Nanobody mutations at a two-helix site on an acyl carrier protein

The site on this Streptomyces acyl carrier protein posed a problem of mixed chemistry. Two helical stretches presented a tryptophan and small nonpolar side chains among arginines and acids, so a binder had to cover greasy surface without stranding the charges beside it.

The target sequence was: ATAGRVLWTVRDLLGRPGTGPADNFTDAGGTSIIAARLLAAVEAETGVRLRAPELLRSPDLRTFAALVEQRRTPRPEGA

The starting nanobody was: QVQLQESGGGLVQAGGSLRLSCTTSGLNLDIVVVSWFRQAPGEEREFVGAIGWSGSITDYADSVKGRFTISRDNAKNTFYLQMNSLKTEDTAVYYCAAGYFADPRSAGDFKYWGQGTQVTVSS

A model of the two together, with the target as the first chain:
């Protein structure tokens, strides 16, 4: 699910395997460069384009994952 | 065009070692997740292990921890699976898979797959 995708990507980018879904991105060590890389990964795989404030406004990674999932809900599905 | 190609499979005695290679092209290695999966006849694909984009973190299935090590060589666009202390239950076709935004344990999250390489461990 999207939460697992977000969590692995953030852990990988930060180099912190202990980062959890309740952690705040900035508090866990997220920077503007790391934010840009996370958002690029999301866009490359889902087509969802989010801006840095949308990540930074999220109180935790769980909330950010929910935002990604909300935005990726298939718009151009075949049915 | 993204391509993944596994190599290094073969027949090996139990207790032996083997190193698999996954040579890639067309990937953005700055943000890639690579996982190894395996599939024995009649079974579903099983997660083996994964490595993140800069080698920052790895993950391994419990059944292979301490015996298998994943590494990468960005200059050669290649990922490796070093398999030590092999057991007959390690016999399977081994696949590398790549994605940019994937839960490494979830095969369905990966868009790009190699064709697989057979590993056979004899007793």
């Amino acid at each position: 699910a999207t939460a697992g995708r977000v969590l692995w990507t953030v852990r990988d980018l930060l180099g912190r395997p202990g980062t959890g879904p309740a952690d705040n991105f900035t508090d866990a060590g997220g920077t503007s460069i790391i934010a840009a890389r996370l958002l690029a990964a999301v866009e490359a795989e889902t087509g969802v384009r989010l801006r840095a404030p949308e990540l930074l406004r999220s109180p935790d990674l769980r909330t950010f994952a929910a935002l990604v999932e909300q935005r990726r809900t298939p718009r151009p599905e075949g049915a | 065009q993204v391509q993944l190609q596994e190599s290094g499979g073969g027949l090996v005695q139990a207790g032996g070692s083997l190193r698999l290679s996954c040579t890639t092209s067309g990937l953005n290695l700055d943000i890639v997740v690579v996982s190894w999966f395996r599939q024995a006849p009649g079974e579903e694909r099983e997660f083996v292990g994964a490595i993140g984009w800069s080698g920052s973190i790895t993950d391994y299935a419990d059944s292979v921890k301490g015996r298998f090590t994943i590494s990468r060589d960005n200059a050669k666009n290649t990922f490796y699976l070093q398999m030590n202390s092999l057991k007959t239950e390690d016999t399977a076709v081994y696949y590398c898979a790549a994605g940019y935004f994937a839960d490494p344990r979830s095969a369905g999250d990966f868009k790009y797959w190699g064709q697989g390489t057979q590993v056979t461990v004899s007793s």

Nanobody positions were numbered sequentially along the chain, not by an antibody scheme. All structures and effects came from computational prediction and comparison of the modelled interfaces, and none was measured. Each round mutated the running best, initially the starting nanobody.

Round 1 made V33A in CDR1, where the valine had rested against the target's W8. The mutation was predicted to be damaging. Alanine kept no steady contact with the target, probably because a lone methyl group could not reach the indole ring.

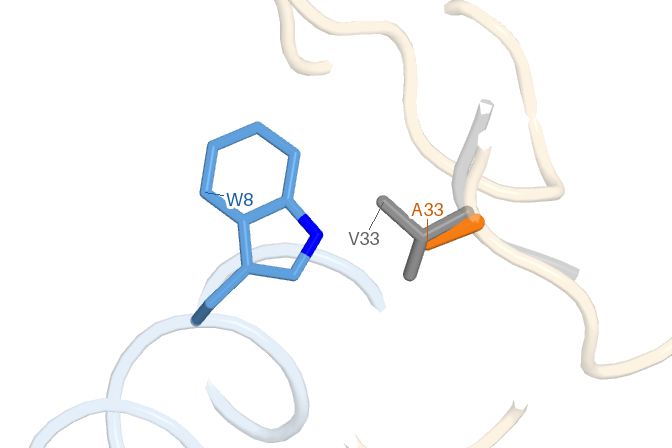
V33A beside the target's W8, with the old side chain in gray, the new one in orange and target residues in blue. Only one of the repeated predictions is pictured each time, with dashes for its possible hydrogen bonds; some don't hold up in repeat predictions, and the text doesn't count them.

Round 2 tried F101Q in CDR3. The phenylalanine had bridged both helices, contacting the target's R5, V6, T9, V42, E45 and T46, with a backbone hydrogen bond to R5. Here the predicted damage was severe. The complex could no longer be modelled with confidence, suggesting that a polar amide was a poor substitute for a ring lying among valines and threonines.

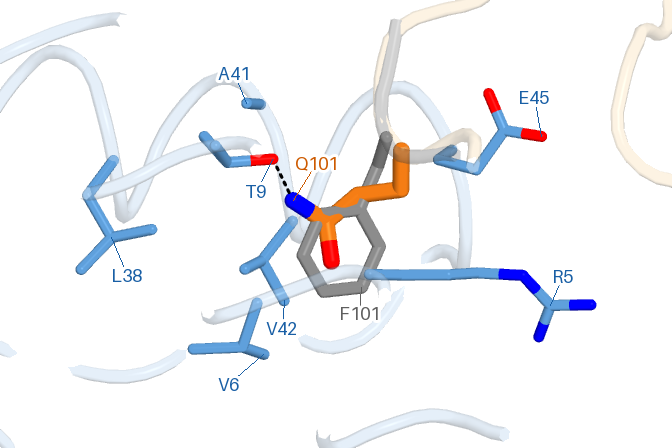
F101Q with target residues including R5, V6, T9, V42 and E45.

In round 3, F101E replaced the same helix-bridging ring with an acid. This was predicted to be highly damaging. Again no reliable binding arrangement emerged. The carboxylate would have faced nonpolar surface and the target's E45, and the nearby R5 apparently offered no rescue.

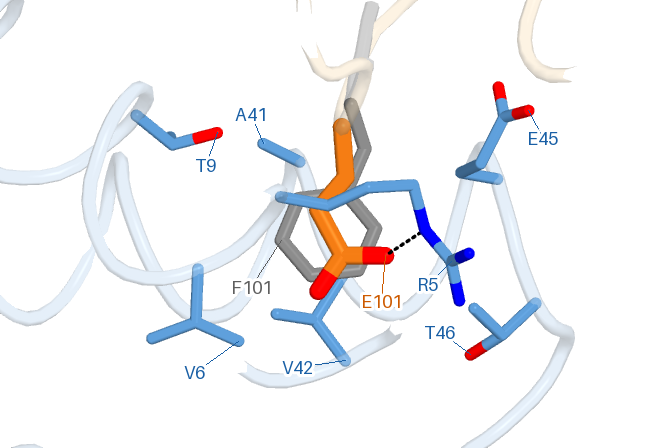
F101E with target residues including R5, V6, V42, E45 and T46.

Round 4 combined I31Q+D103A. In CDR1, I31 had made no steady contact, while D103 in CDR3 had lain against the target's G4. The pair was predicted to be damaging. Q31 grazed the target's R37, and A103 touched both G4 and R5. These contacts did not explain the decline, and neither mutation could be singled out.

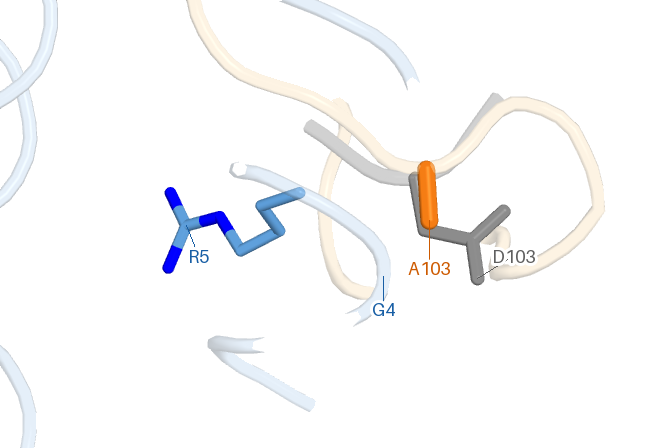
D103A beside the target's G4 and R5.

A102P, in round 5, changed a CDR3 alanine that had only brushed the target's R5 and W8. It came out as damaging in the prediction. Proline still brushed R5, but the binder's Y100, D103 and D109 lost their packing on the target's E45, G4 and R5, respectively. Proline's rigid backbone may have reshaped the loop, outweighing new contacts from the binder's I31 and S54.

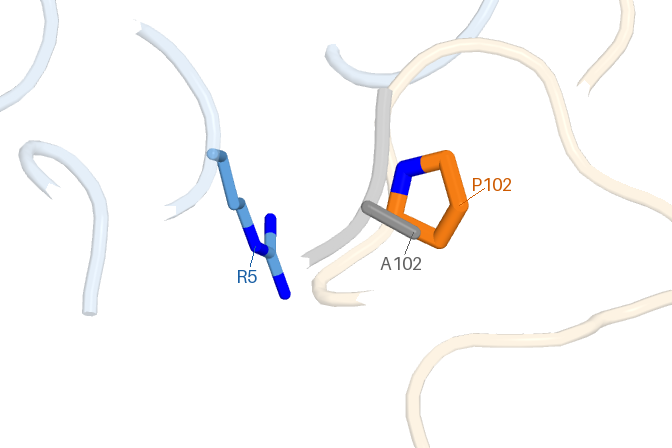
A102P beside the target's R5.

Round 6 paired W53K+D103Y. The CDR2 tryptophan had packed against the target's D12 and R37, its backbone hydrogen-bonding to D12, and D103 had touched the target's G4. The combination was predicted to be tolerated, with no real change, and was not kept. K53 retained the backbone bond, formed a salt bridge with D12 and reached the target's L13, while Y103 made only glancing contacts. The new charge pair may have offset packing lost at the target's R37, R11 and E45.

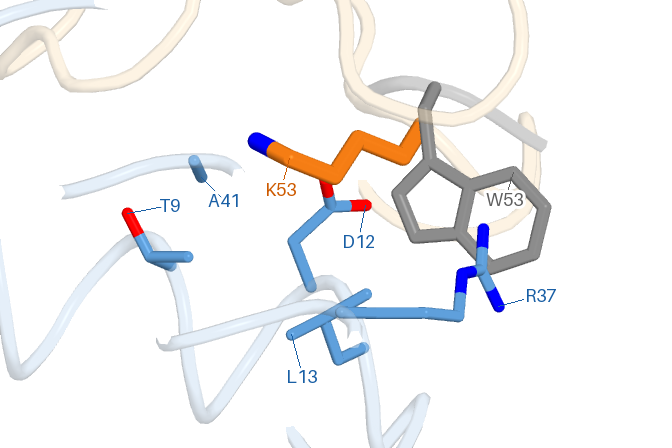
W53K with target residues including D12, L13 and R37.

Round 7 tested W53Y+G99N, changing that tryptophan over the target's D12 and R37 and a CDR3 glycine with no steady contact. The predicted effect was damaging. Y53 held on to D12 and traded R37 for the target's L13, while N99 skimmed the target's E45. The binder's K111 gained a salt bridge to E45, but its F101 lost the backbone bond to the target's R5. A disturbed CDR3 was one possible cause, though either mutation could have been responsible.

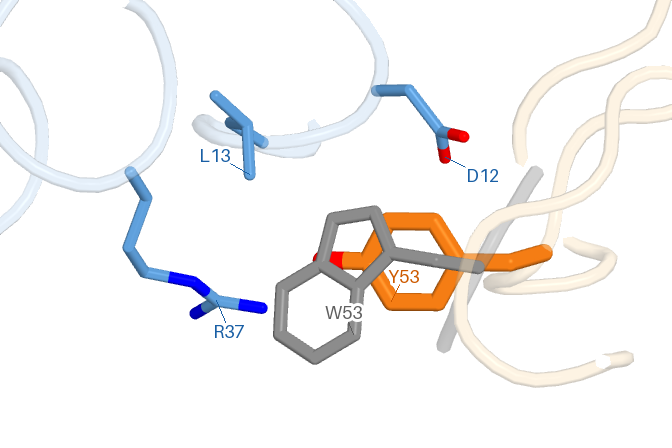
W53Y beside the target's D12, L13 and R37.

Y100F+D109G followed in round 8, at CDR3 residues that had leaned on the target's E45 and R5, respectively. Together they were predicted to be damaging. F100 stayed on E45 and added a backbone hydrogen bond, and the binder's I31 gained packing, but G109 scarcely reached R5. Removing an acid beside that arginine was a plausible cost, although it was not tested alone.

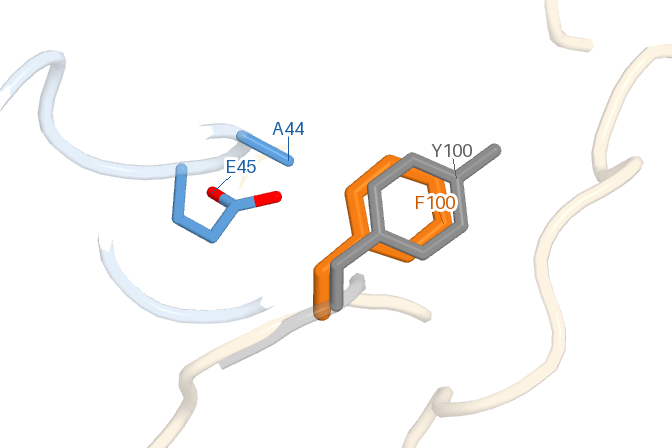
Y100F beside the target's A44 and E45.

Round 9 made V32Y, at a CDR1 valine in only faint contact with the target's D12. The mutation was predicted to be strongly advantageous, and it entered the running best. Tyrosine itself hardly touched D12 either. However, the binder's D30 gained a salt bridge with the target's R37, and its I31 settled against the target's L13. The ring therefore seemed to act indirectly, perhaps by supporting a CDR1 shape that presented its neighbours better.

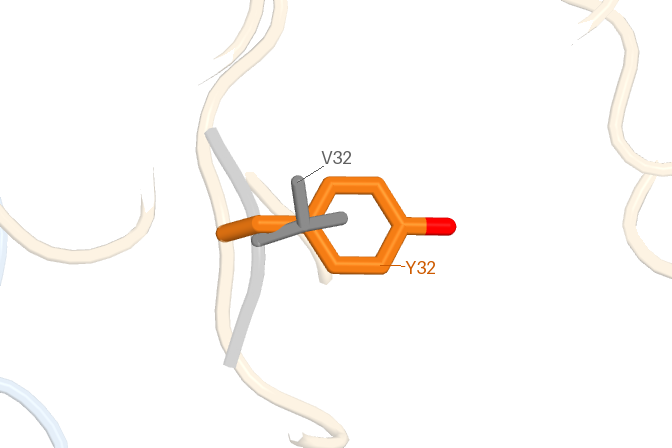
V32Y, with no target residue close enough to be drawn.

On that new background, round 10 introduced A50G+F101Q. A50 in CDR2 had grazed the target's W8, and F101 had still spanned the two helices. Heavy damage was predicted, and no dependable complex was obtained. F101Q had done the same alone, so it probably sufficed here, leaving the effect of A50G unknown.

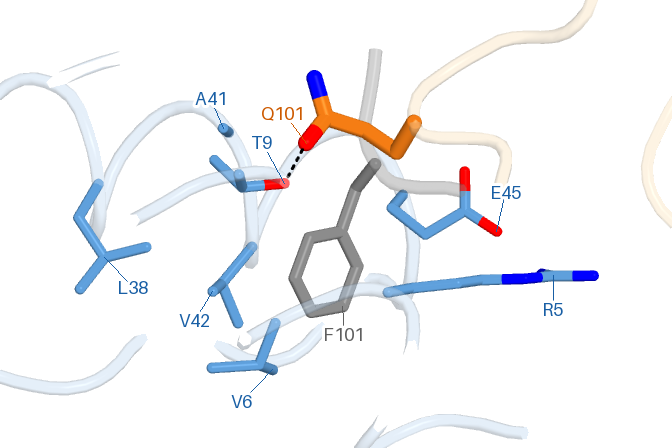
F101Q with target residues including R5, V6, T9, V42 and E45.

Round 11 joined I31L+G52D. By then I31 lay on the target's T9 and L13, while G52 in CDR2 lightly touched the target's W8 and D12. This pair was predicted to be very damaging. The nanobody could not be placed confidently. An aspartate crowded next to the target's D12 might have been repelled, but the altered branching at position 31 could also have contributed.

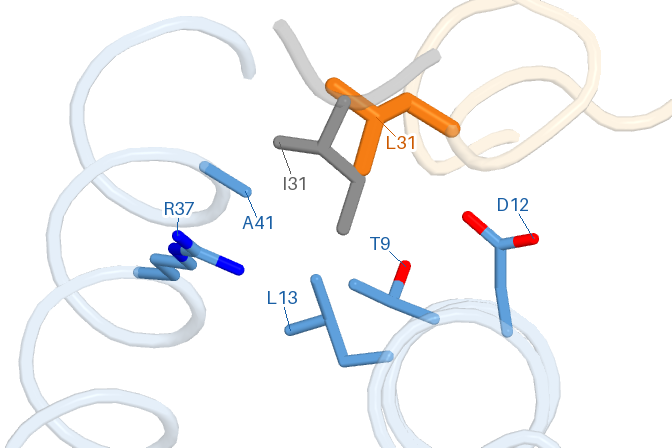
I31L with target residues including T9, D12, L13 and R37.

In round 12, A50Y enlarged the alanine at the edge of the target's W8. The prediction was again one of severe damage. Tyrosine did pack on W8, and the binder's W53, I57 and D59 gained contacts. Yet the binder's V33 lost W8, its I31 left the target's L13, and its Y100 lost a backbone bond to the target's E45. The bulky ring probably pushed the interface out of register.

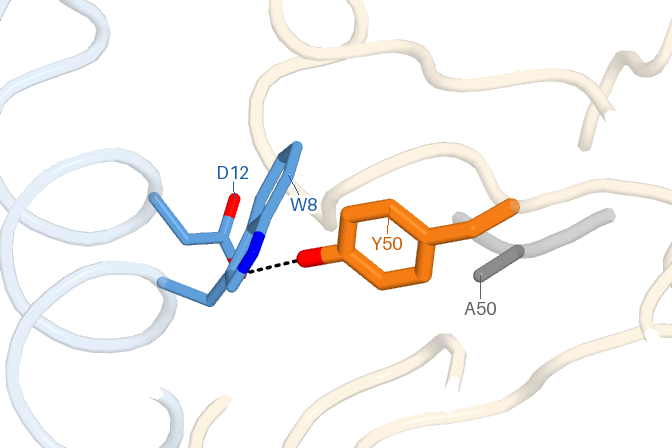
A50Y beside the target's W8 and D12.

Round 13 tried A50V at the same lightly touching alanine. Valine was predicted to be tolerated, leaving the running best unchanged. It packed on the target's W8, and the binder's D103 gained the target's R5 while its W53 lost packing on D12. There seemed to be room for a modest side chain, but no net reward for filling it.

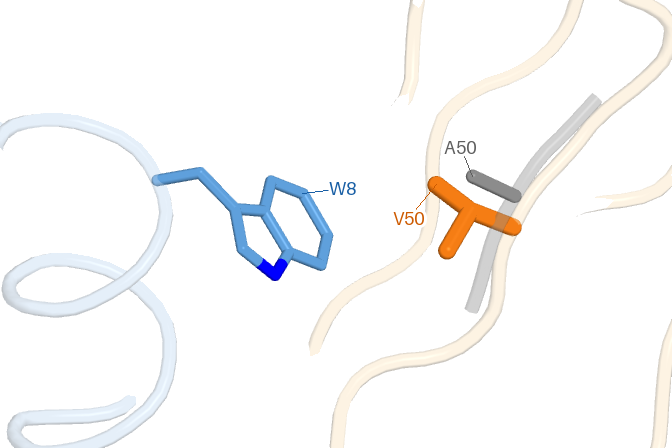
A50V beside the target's W8.

Round 14 brought A50F+I57Y. Besides the alanine near the target's W8, this changed a CDR2 isoleucine that had stretched across the target's W8, R11, D12, G15 and P17. The two were predicted to be severely damaging, and no trustworthy arrangement was found. Crowding by a ring at position 50 would agree with A50Y, although the share due to I57Y remained unresolved.

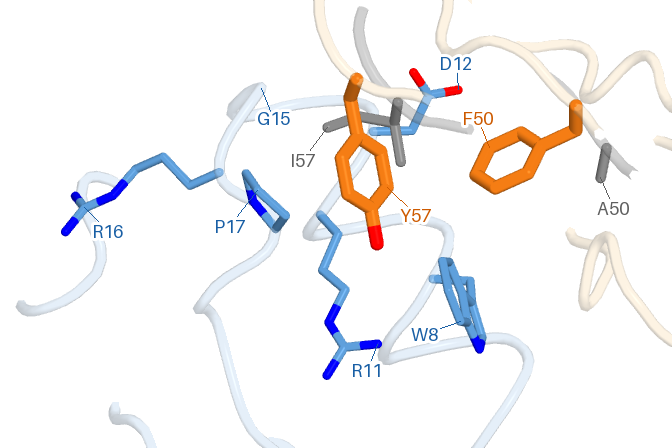
I57Y and A50F with target residues including W8, R11, D12, G15 and P17.

L29P+D103Q made up round 15. L29 in CDR1 had skimmed the target's A40, A41 and A44, and D103 had sat against the target's G4. Their joint effect was predicted to be damaging. P29 packed on A44, and Q103 added the target's R5 and a hydrogen bond to the backbone of its A1. However, both contacts gained with V32Y disappeared, hinting that proline had rearranged CDR1, though the pairing left this uncertain.

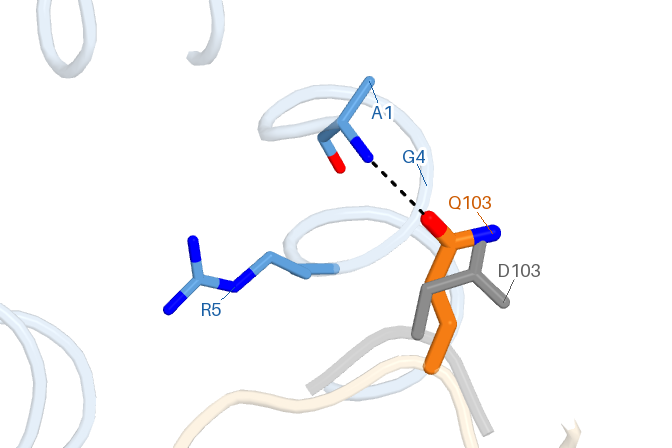
D103Q beside the target's A1, G4 and R5.

Round 16 tested S56N+F101Y, at a CDR2 serine just brushing the target's G15 and the phenylalanine between the helices. Damage was predicted for the pair. N56 made no steady contact, whereas Y101 preserved the phenylalanine's contacts, so an aromatic ring still appeared to fit. The binder's D30 lost its salt bridge to the target's R37, and its Y100 lost the backbone bond to E45. Whether the added hydroxyl or the asparagine caused this was unclear.

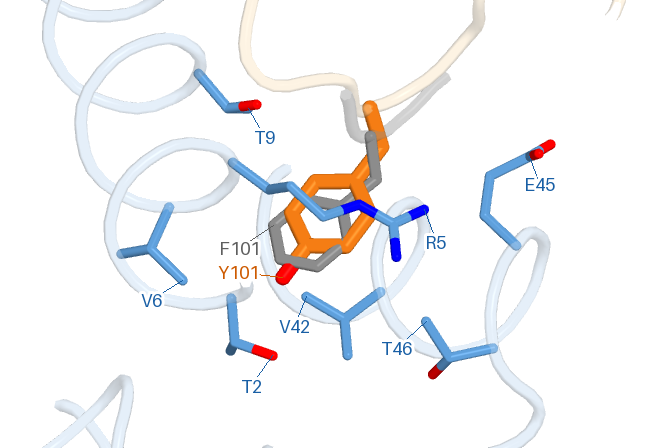
F101Y with target residues including R5, V6, V42, E45 and T46.

Round 17 made I57N+S106I. I57 had covered the target's W8, R11, D12, G15 and P17, while S106 in CDR3 had no steady contact. The pair was predicted to be advantageous and joined V32Y in the running best. N57 touched only W8 and D12, and I106 stayed clear of the target. The binder's I31 gained packing on D12 and its D59 on W8, although the D30 salt bridge and Y100 backbone bond were lost. Closer seating around W8 and D12 may have helped, but neither mutation could take the credit alone.

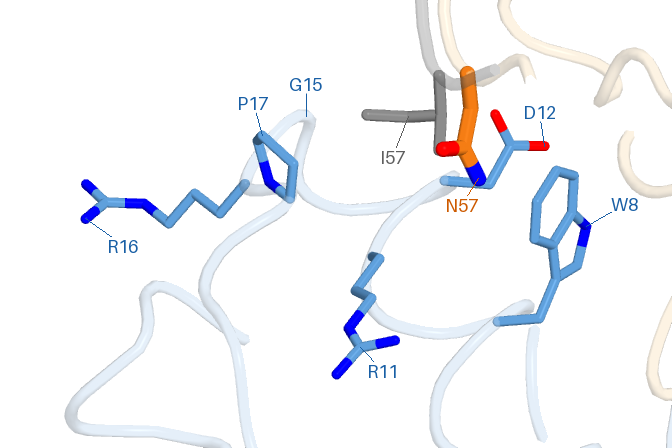
I57N with target residues including W8, R11, D12, G15 and P17.

In round 18, Y100R+Y112H replaced two CDR3 tyrosines, the first lying on the target's A41 and E45 and the second barely reaching E45. This was predicted to be damaging. R100 kept both contacts, while H112 made no steady one. The binder's D30 and K111 gained salt bridges to the target's R37 and E45, but D30 lost a backbone bond to R37, and the binder's I31 left D12. The added charge pairs apparently did not repay the lost rings and shifted CDR1.

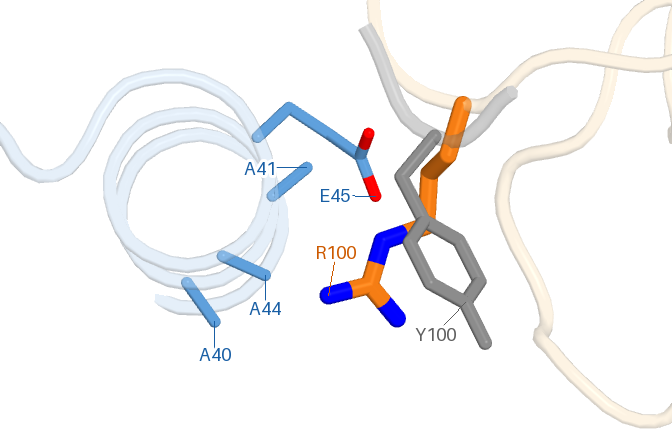
Y100R beside the target's A40, A41, A44 and E45.

Round 19 combined W53Y+T58W in CDR2. W53 had packed on the target's R37 and bonded to D12 through its backbone, and T58 had grazed the target's W8. The predicted damage was large. Y53 kept the bond but lost R37, and W58 still only grazed W8. The binder's D59 also left W8, while its D30 and N57 gained polar contacts. Lost packing may have mattered, but these shifts did not clearly explain so large a drop.

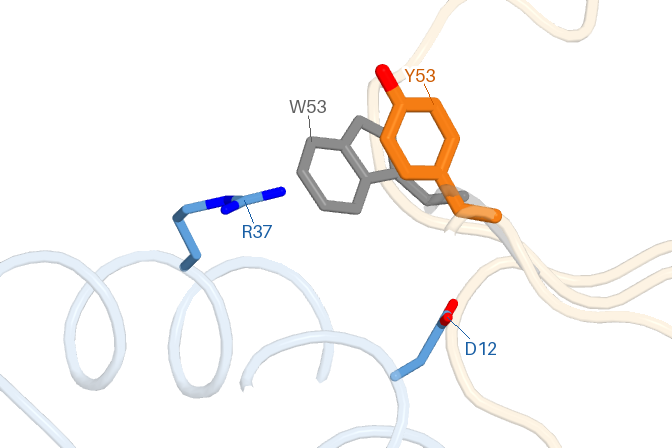
W53Y beside the target's D12 and R37.

The best design overall carried V32Y+I57N+S106I. Its interface was modelled with confidence, and it was predicted to be far better than the start.

Its sequence was: QVQLQESGGGLVQAGGSLRLSCTTSGLNLDIYVVSWFRQAPGEEREFVGAIGWSGSNTDYADSVKGRFTISRDNAKNTFYLQMNSLKTEDTAVYYCAAGYFADPRIAGDFKYWGQGTQVTVSS

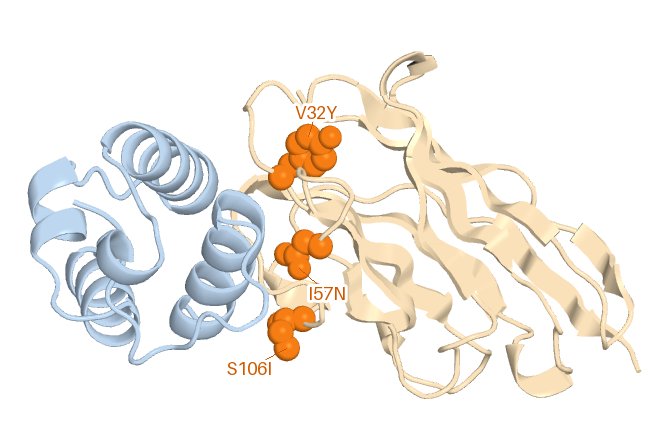
The whole final complex, with the target in pale blue, the binder in pale orange and the side chains that differ from the start as orange spheres.

The predictions favored, most clearly, an aromatic ring at binder position 101, preferably phenylalanine, lying among the target's V6, A41, V42 and T46 with its backbone bonded to R5. They also favored enclosing the target's W8 with the binder's V33, N57, D59 and P104, while keeping position 50 as small as alanine or valine. In CDR1, tyrosine at 32 gave the largest gain, with nonpolar I31 beside it on the target's T9, D12, L13 and A41. Asparagine at 57 and isoleucine at 106 were supported only as a pair.

Around this core, the favored design met the target's D12 with hydrogen bonds from the binder's W53 and S54, its R37 with D30 and W53, its E45 with Y100, and its R5 with acidic D109. The predictions argued against glutamine or glutamate at 101, alanine at 33, an aromatic ring at 50 and proline at 102. Extra salt bridges were an unreliable guide, since they often appeared in designs that fared worse, and keeping the packing across both helices seemed to matter more.